Side-chain replacements in a minibinder against a DUF721 protein

The target was a DUF721 domain-containing protein from Bacteroidales.

Target sequence: MKEGKTKQIDELVDQVLRNMGLEQKFKEHEVCMIWPEVVGQMIASRTKSVRVMDGKLFVSFTSAVVRNEIMMVKEGLIRALNEKVGKEVVKEMIIN

Starting binder sequence: SKESLKEAATALGDSKSEKEAKDLIKKLPKYIKEVEKEIKKNKGDDKEEKKEKKKQARYLKSTMRFLKELLKEAAQ

Predicted starting complex, target first:
């Protein structure tokens, strides 16, 4: 009953999510939840909306300065988001 | 995102998927506790193993929160 049990738990959870067709939706939701951690509180407080759909991250901001700043670093943000969730969920960022 | 949750909640709408989600939510606290116990019990200085177990605990907690949110959306 060693560490193999905890690895089996991950596989069980993955399989249940997969069987319900929710694995992708879960990962998309997870990206939205970690957005404040990746961008920091100042940018998060100026984020109007965050949504992931079909590999596309849609973000909008209440500040043009923040929007322009994020445009300049968007490839790095995509990598940071994907690294934090542990999977390539976001392929493209659409900034409104 | 709320819209993404609503789409996923529609997929959860049958009683079989709802039951699977509820069953997993009931089991997840025990699994999380076991993983956290292993993190605390780890006497070794193996930082990579400890880091992996912390990621596992976070994954299980995120899954439980996601399923709870889905069930809440499906009930509306």
């Amino acid at each position: 009953m060693k560490e193999g049990k905890t690895k089996q738990i991950d596989e069980l959870v993955d399989q249940v999510l997969r069987n319900m067709g929710l694995e992708q939706k879960f990962k998309e939701h997870e990206v939205c939840m970690i957005w404040p951690e990746v961008v920091g509180q100042m940018i998060a407080s100026r984020t109007k909306s965050v949504r992931v759909m079909d590999g596309k991250l849609f973000v909008s901001f209440t500040s043009a300065v923040v929007r322009n700043e994020i445009m300049m670093v968007k490839e790095g943000l995509i990598r940071a988001l994907n690294e934090k969730v542990g999977k390539e969920v976001v392929k493209e960022m659409i900034i409104n | 995102s709320k819209e993404s949750l609503k789409e996923a909640a529609t997929a959860l709408g049958d009683s079989k998927s709802e039951k699977e989600a509820k069953d997993l939510i009931k089991k997840l606290p025990k699994y999380i506790k076991e993983v956290e116990k292993e993190i605390k019990k780890n006497k070794g200085d193996d930082k990579e193993e400890k880091k992996e177990k912390k990621k596992q605990a976070r994954y299980l907690k995120s899954t439980m929160r996601f399923l709870k949110e889905l069930l809440k959306e499906a009930a509306q």

All structures and binding effects described here were computed rather than measured, and may be mistaken.

The first variant made two replacements in the binder, Glu7Leu/Leu28Ala. Glu7, in helix 1, had formed salt bridges with target Lys25 and Arg51, while Leu28, in helix 2, had grazed target Val13. The pair was predicted to destabilize the complex greatly, and the starting design remained the current lead. No reliable binding arrangement emerged. Leucine cannot pair with a positive charge, and alanine may have left a cavity between the binder's helices, so either could have been responsible.

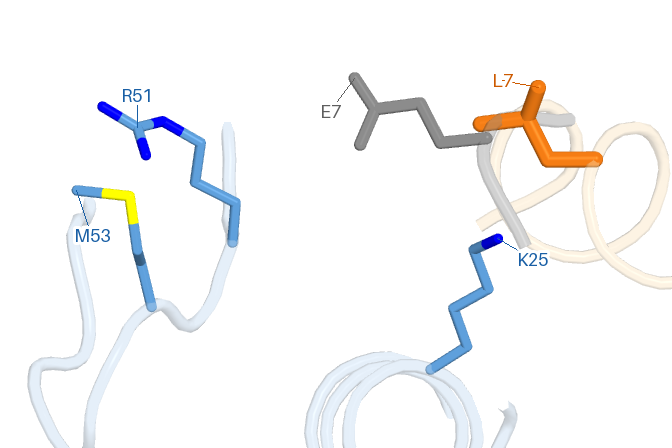
Binder Glu7Leu with target Lys25, Arg51 and Met53, showing the old side chain in gray, the new one in orange and target residues in blue. Each close-up shows one of several predicted models, with close polar atoms joined by dashes; the text counts only contacts that most of the models share.

In Ala8Met/Thr63Trp, two small side chains became larger. Ala8 had rested against target Lys25, and Thr63, in helix 3, against target Val13, Leu17 and Phe26. A large destabilization was predicted, and the variant was dropped. The binder could not be placed with confidence, plausibly because one or both new side chains were too bulky for places where the proteins already met.

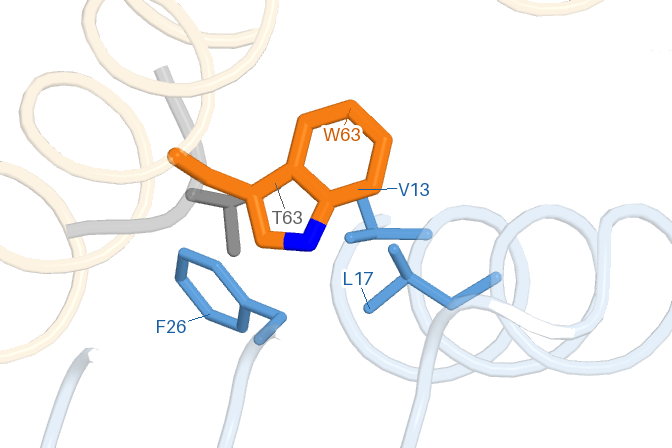
Binder Thr63Trp with target Val13, Leu17 and Phe26.

Glu34Asp/Thr63Val changed the same threonine and shortened Glu34, a helix 2 residue in marginal contact with target Lys5 and Ile9. This variant was predicted to stabilize the complex and became the current lead. Asp34 only brushed target Thr6, while Val63 kept the threonine's partners, Val13, Leu17 and Phe26. Valine has nearly the shape of threonine, with a methyl group in place of the hydroxyl, so it probably suited this nonpolar patch without needing more room. Its effect was not separated from that of Asp34, however.

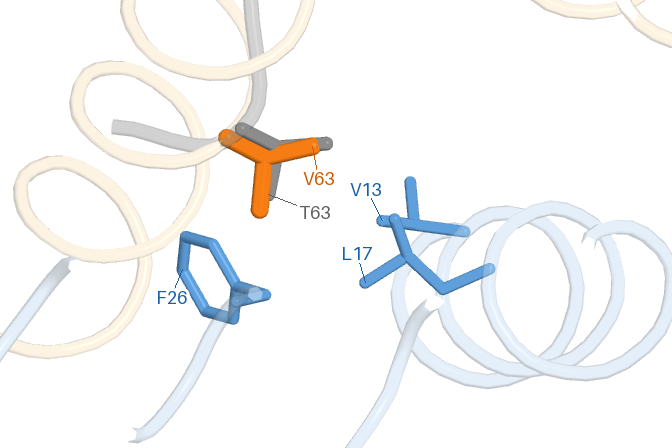
Binder Thr63Val with target Val13, Leu17 and Phe26.

Ala21Asp/Glu69His was built on the new lead. Ala21, in helix 2, had lightly touched target Met20, and Glu69, in helix 3, had made a hydrogen bond to target His29. The replacements were predicted to destabilize the complex severely and were discarded. There was no dependable structure to inspect, but a charge beside the nonpolar methionine and the loss of the glutamate's hydrogen bond were both possible costs.

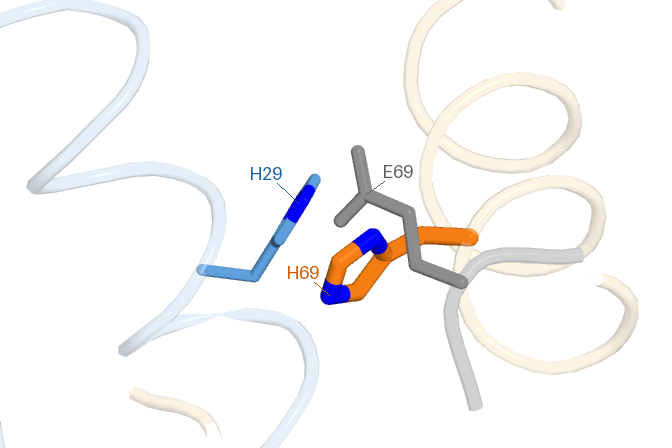
Binder Glu69His with target His29.

The single replacement Glu20Ala trimmed a helix 2 residue that had scarcely reached target Met20. Predicted stability was essentially unchanged, so the current lead stood. Ala20 did settle against the methionine, but so small a contact apparently added little.

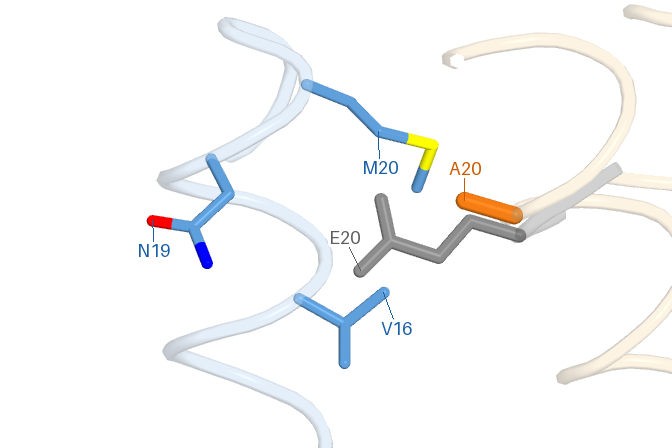
Binder Glu20Ala with target Val16, Asn19 and Met20.

Next came Leu5Gln/Glu38Ala/Asn42Met. Leu5, in helix 1, had lain against target His29, Glu38 in helix 2 had skimmed target Thr6, and the loop residue Asn42 had no lasting target contact. Together the changes were predicted to destabilize the complex, and none was kept. Gln5 made only faint contact with His29, and neither Ala38 nor Met42 engaged the target, although binder Ser1 now met target Cys32. A polar glutamine may have covered the histidine ring less well than leucine, but the other replacements could also have contributed.

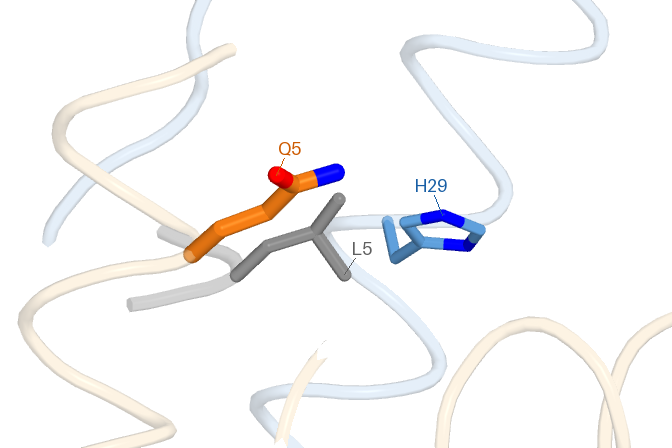
Binder Leu5Gln with target His29.

Ser4Asp/Glu7Asp placed two aspartates in helix 1. Ser4 had been at the fringe of target Lys25 and Glu28, and Glu7 had paired with target Lys25 and Arg51. The complex was predicted to be about as stable as before, and the variant was not adopted. Both aspartates formed salt bridges with Arg51, while the bridge to Lys25 disappeared. The gain and the loss may have roughly cancelled.

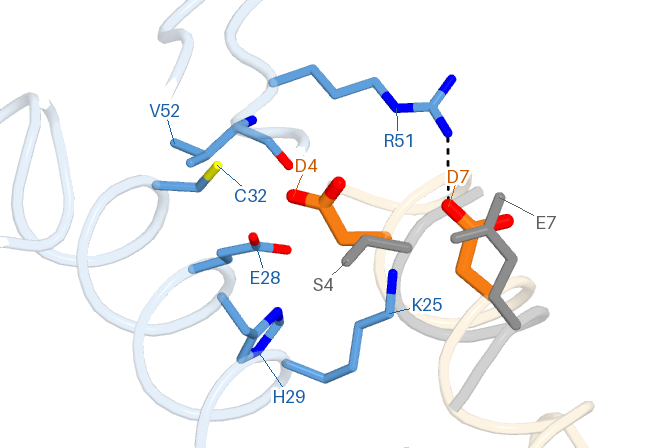
Binder Ser4Asp/Glu7Asp with target residues including Lys25, Glu28 and Arg51.

In Glu3Asp/Leu5Ala/Ala21Ser, the original residues had provided, respectively, a salt bridge to target Arg51, packing against target His29 and a light touch on target Met20. This combination was predicted to destabilize the complex and was set aside. Neither Asp3 nor Ala5 held a persistent target contact, while Ser21 stayed at the edge of Met20. The shorter side chains in helix 1 probably fell short of their former partners.

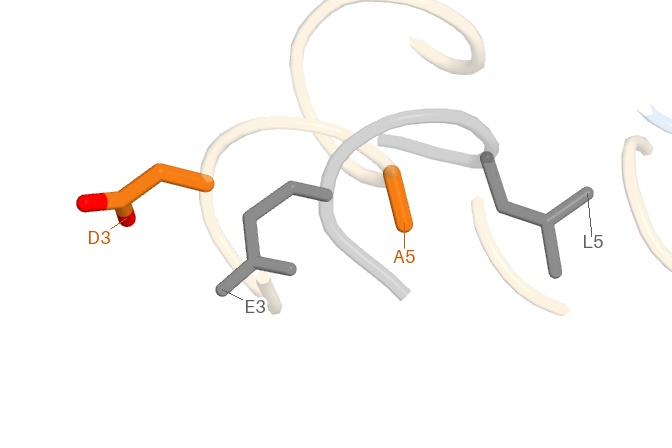
Binder Glu3Asp/Leu5Ala, with the old binder superimposed on the new pose and no target residue near enough to draw.

Ser4Ile/Leu24Thr/Gln56Asn altered all three helices. Ser4 had grazed target Lys25 and Glu28, Leu24 had covered target Val13 and Val16, and Gln56 had made hydrogen bonds to target Asp10 and the backbone of target Thr6. The prediction was a strongly destabilized complex, leaving the current lead in place. The binder's position was too uncertain to assign contacts. Reduced reach at positions 24 and 56 was one possible cause, but the three effects could not be separated.

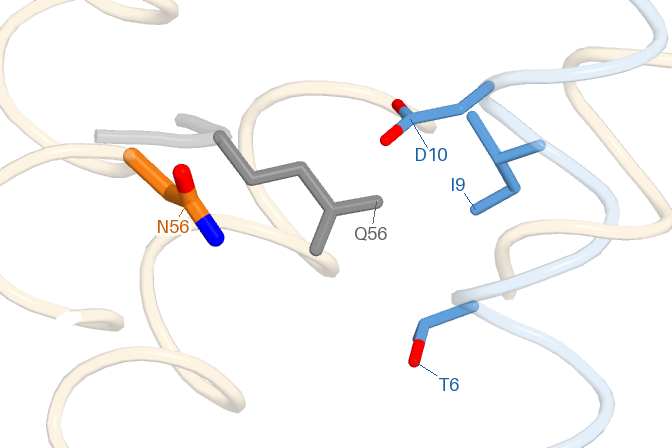
Binder Gln56Asn, superimposed on the earlier design's pose, with target Thr6, Ile9 and Asp10.

The next variant was Glu7Arg/Tyr59Phe/Leu70Tyr. Glu7 had bridged to target Lys25 and Arg51. In helix 3, Tyr59 had contacted target Val13 and Phe26 and hydrogen-bonded to target Asp14, while Leu70 had leaned on target Leu22. The variant was predicted to destabilize the complex and was not retained. Arg7 found no steady partner, Phe59 packed against target Asp10, Val13 and Phe26 without the hydrogen bond, and Tyr70 met target Met20 and Leu22. The binder also shifted, gaining packing at its Ala21 and Phe66 but losing some at Leu5, Ala8 and Val63. Reversing a charge beside two basic residues and removing the hydroxyl at position 59 were both likely penalties.

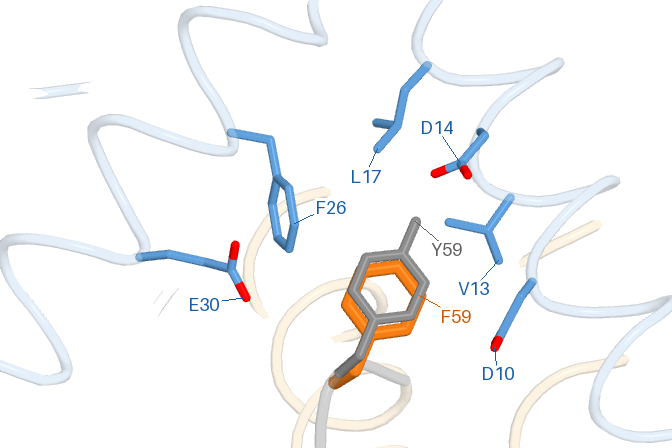
Binder Tyr59Phe with target residues including Asp10, Val13, Asp14 and Phe26.

Glu3Gln/Leu24Thr/Gln56Asn revisited Leu24, on the target's two valines, and Gln56, at target Thr6 and Asp10. It also neutralized Glu3, the partner of target Arg51. Destabilization was predicted, and the current lead was kept. Gln3 touched Arg51 without a salt bridge, and Thr24 retained only a trace of contact with target Val16. Asn56 still bonded to Asp10 and touched Thr6 but lost the backbone hydrogen bond, presumably because it is one methylene shorter. New packing by binder Glu20, Glu38 and Phe66 apparently did not make up for these losses.

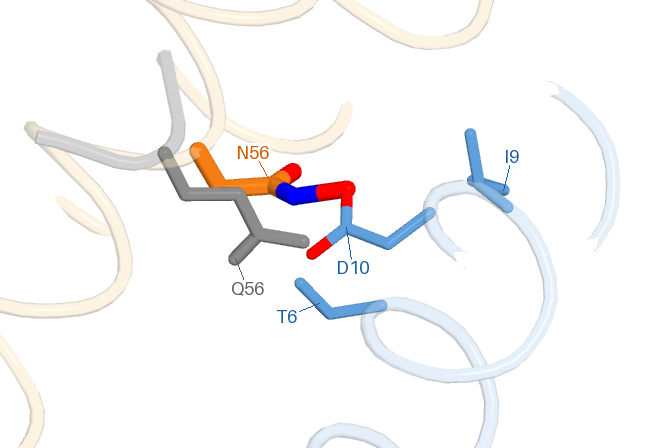
Binder Gln56Asn with target Thr6, Ile9 and Asp10.

Glu7Asp/Phe66Val shortened the partner of target Lys25 and Arg51 and removed a helix 3 ring that had nestled among target Leu22, Lys25, Phe26 and His29. It was predicted to destabilize the complex greatly and was rejected. No trustworthy bound structure was obtained. Valine could hardly fill the space of the ring, which made it the likelier cause. Glu7Asp had been tolerated earlier, though only alongside Asp4, which might have compensated for it.

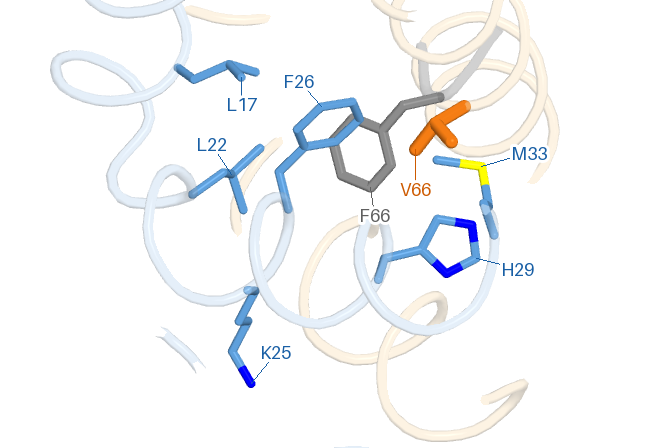
Binder Phe66Val with target residues including Leu22, Lys25, Phe26 and His29.

Leu28Phe enlarged a helix 2 side chain that had only just reached target Val13. This replacement was predicted to destabilize the complex, so leucine stayed. Phe28 packed more fully against Val13, but binder Leu5 lost its contact with target His29. The ring may have nudged the helices enough to trade a distant contact for a local one.

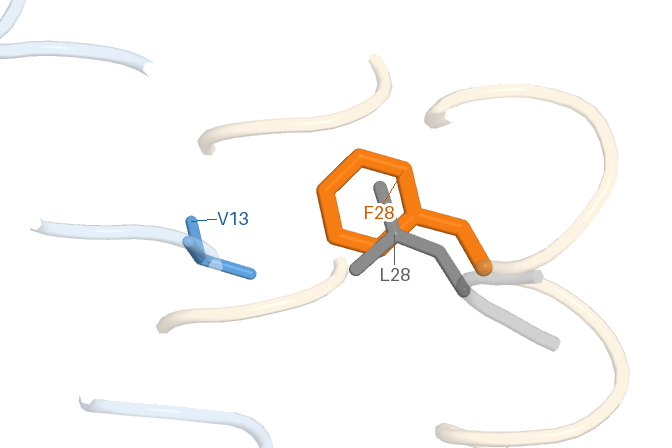
Binder Leu28Phe with target Val13.

Leu24Gln put a polar side chain where leucine had covered target Val13 and Val16. It left predicted stability about the same and was not carried forward. Gln24 kept the contact with Val16, which binder Glu20 now also touched. Glutamine's methylene groups probably supplied part of the packing that leucine had provided.

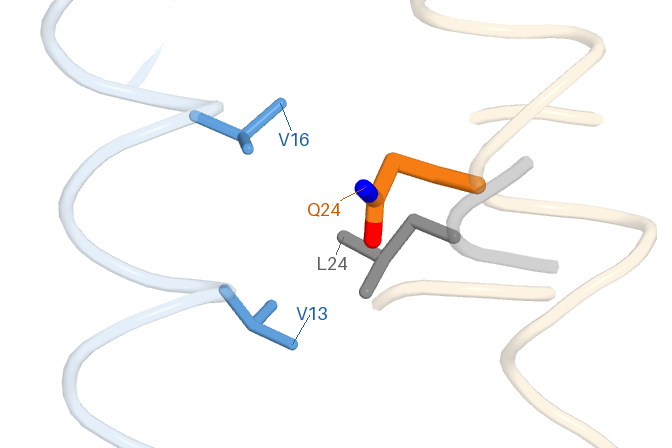
Binder Leu24Gln with target Val13 and Val16.

Glu49Leu/Ser62Arg/Leu70Val lay entirely in helix 3. Glu49 had no regular target contact in the current lead, Ser62 had sat against target Phe26, and Leu70 against target Leu22. The variant was predicted to stabilize the complex, and all three replacements passed into the current lead. Arg62 extended along target Phe26, Glu30, Met33 and Ile34 and formed salt bridges with target Glu30 and Glu37, whereas Leu49 and Val70 made no sustained contact. Arginine, with its nonpolar stem and positive tip, was the most plausible source of the gain, although it was never tried alone.

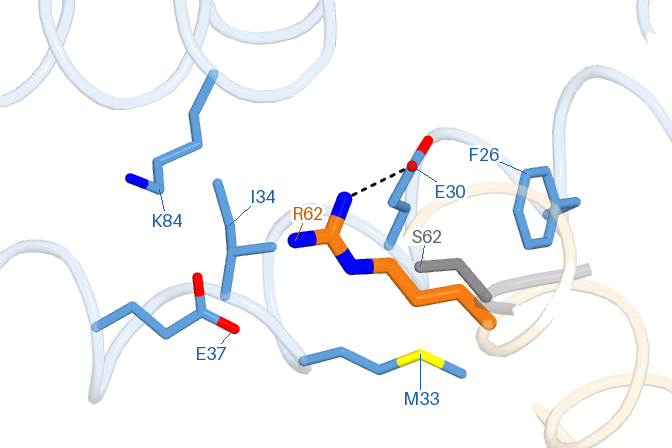
Binder Ser62Arg with target residues including Phe26, Glu30, Met33, Ile34 and Glu37.

Ser4Ile was then made by itself. In this lead, Ser4 had only a glancing contact with target His29. The replacement was predicted to stabilize the complex and was kept. Ile4 packed against target Lys25, Glu28, His29 and Cys32, probably burying nonpolar surface that serine had left open. Elsewhere, binder Lys55 and Arg58 engaged target Glu83, while binder Arg62 lost its contact with target Met33 and binder Glu69 its hydrogen bond to His29. The earlier result for Ser4Ile/Leu24Thr/Gln56Asn therefore seemed to reflect that combination or its different background, rather than isoleucine itself.

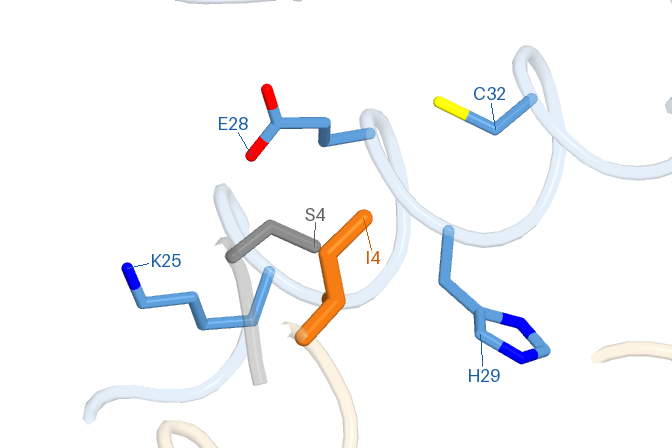
Binder Ser4Ile with target Lys25, Glu28, His29 and Cys32.

This variant was the best design overall, differing from the start by Ser4Ile/Glu34Asp/Glu49Leu/Ser62Arg/Thr63Val/Leu70Val. It was predicted to form a far more stable complex than the starting binder, and its interface was modelled with confidence.

Final binder sequence: SKEILKEAATALGDSKSEKEAKDLIKKLPKYIKDVEKEIKKNKGDDKELKKEKKKQARYLKRVMRFLKEVLKEAAQ

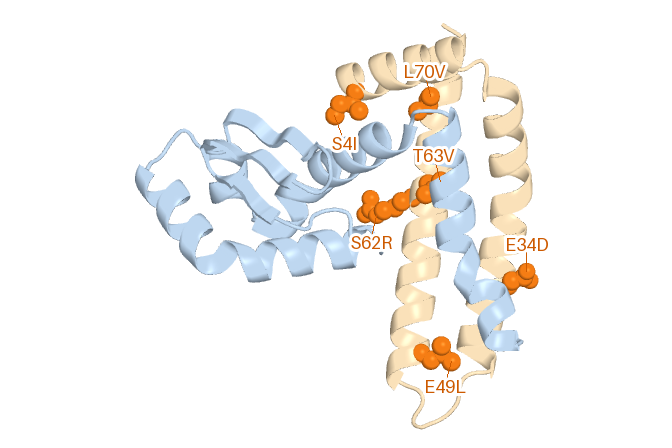
The whole final complex, with the target in pale blue, the binder in pale orange and side chains that differ from the start as orange spheres.

For this target, the predictions favored a closely fitted nonpolar center carried by binder helix 3. A small hydrophobic residue at position 63 suited target Val13, Leu17 and Phe26, and an aromatic ring at 66 suited the site among target Leu22, Lys25, Phe26 and His29. Binder Tyr31, Leu60 and Leu67 extended this surface but were never varied. In helix 1, sizeable aliphatic residues at 4 and 5 were preferred around target His29. In helix 2, position 24 accepted leucine or glutamine, and position 28 did best as leucine.

Around that center, the favored designs carried polar side chains long enough to reach their partners: glutamine at binder position 56 for target Thr6 and Asp10, tyrosine at 59 for target Asp14, arginine at 62 for target Glu30, and an acidic residue at 7 near target Lys25 and Arg51. Many of these preferences were inferred from combined replacements and remained tentative. With that caution, the predictions argued against added bulk at binder positions 8, 28 and 63, smaller side chains at 5, 56 and 66, a negative charge at 21, and loss of the negative charge at 7.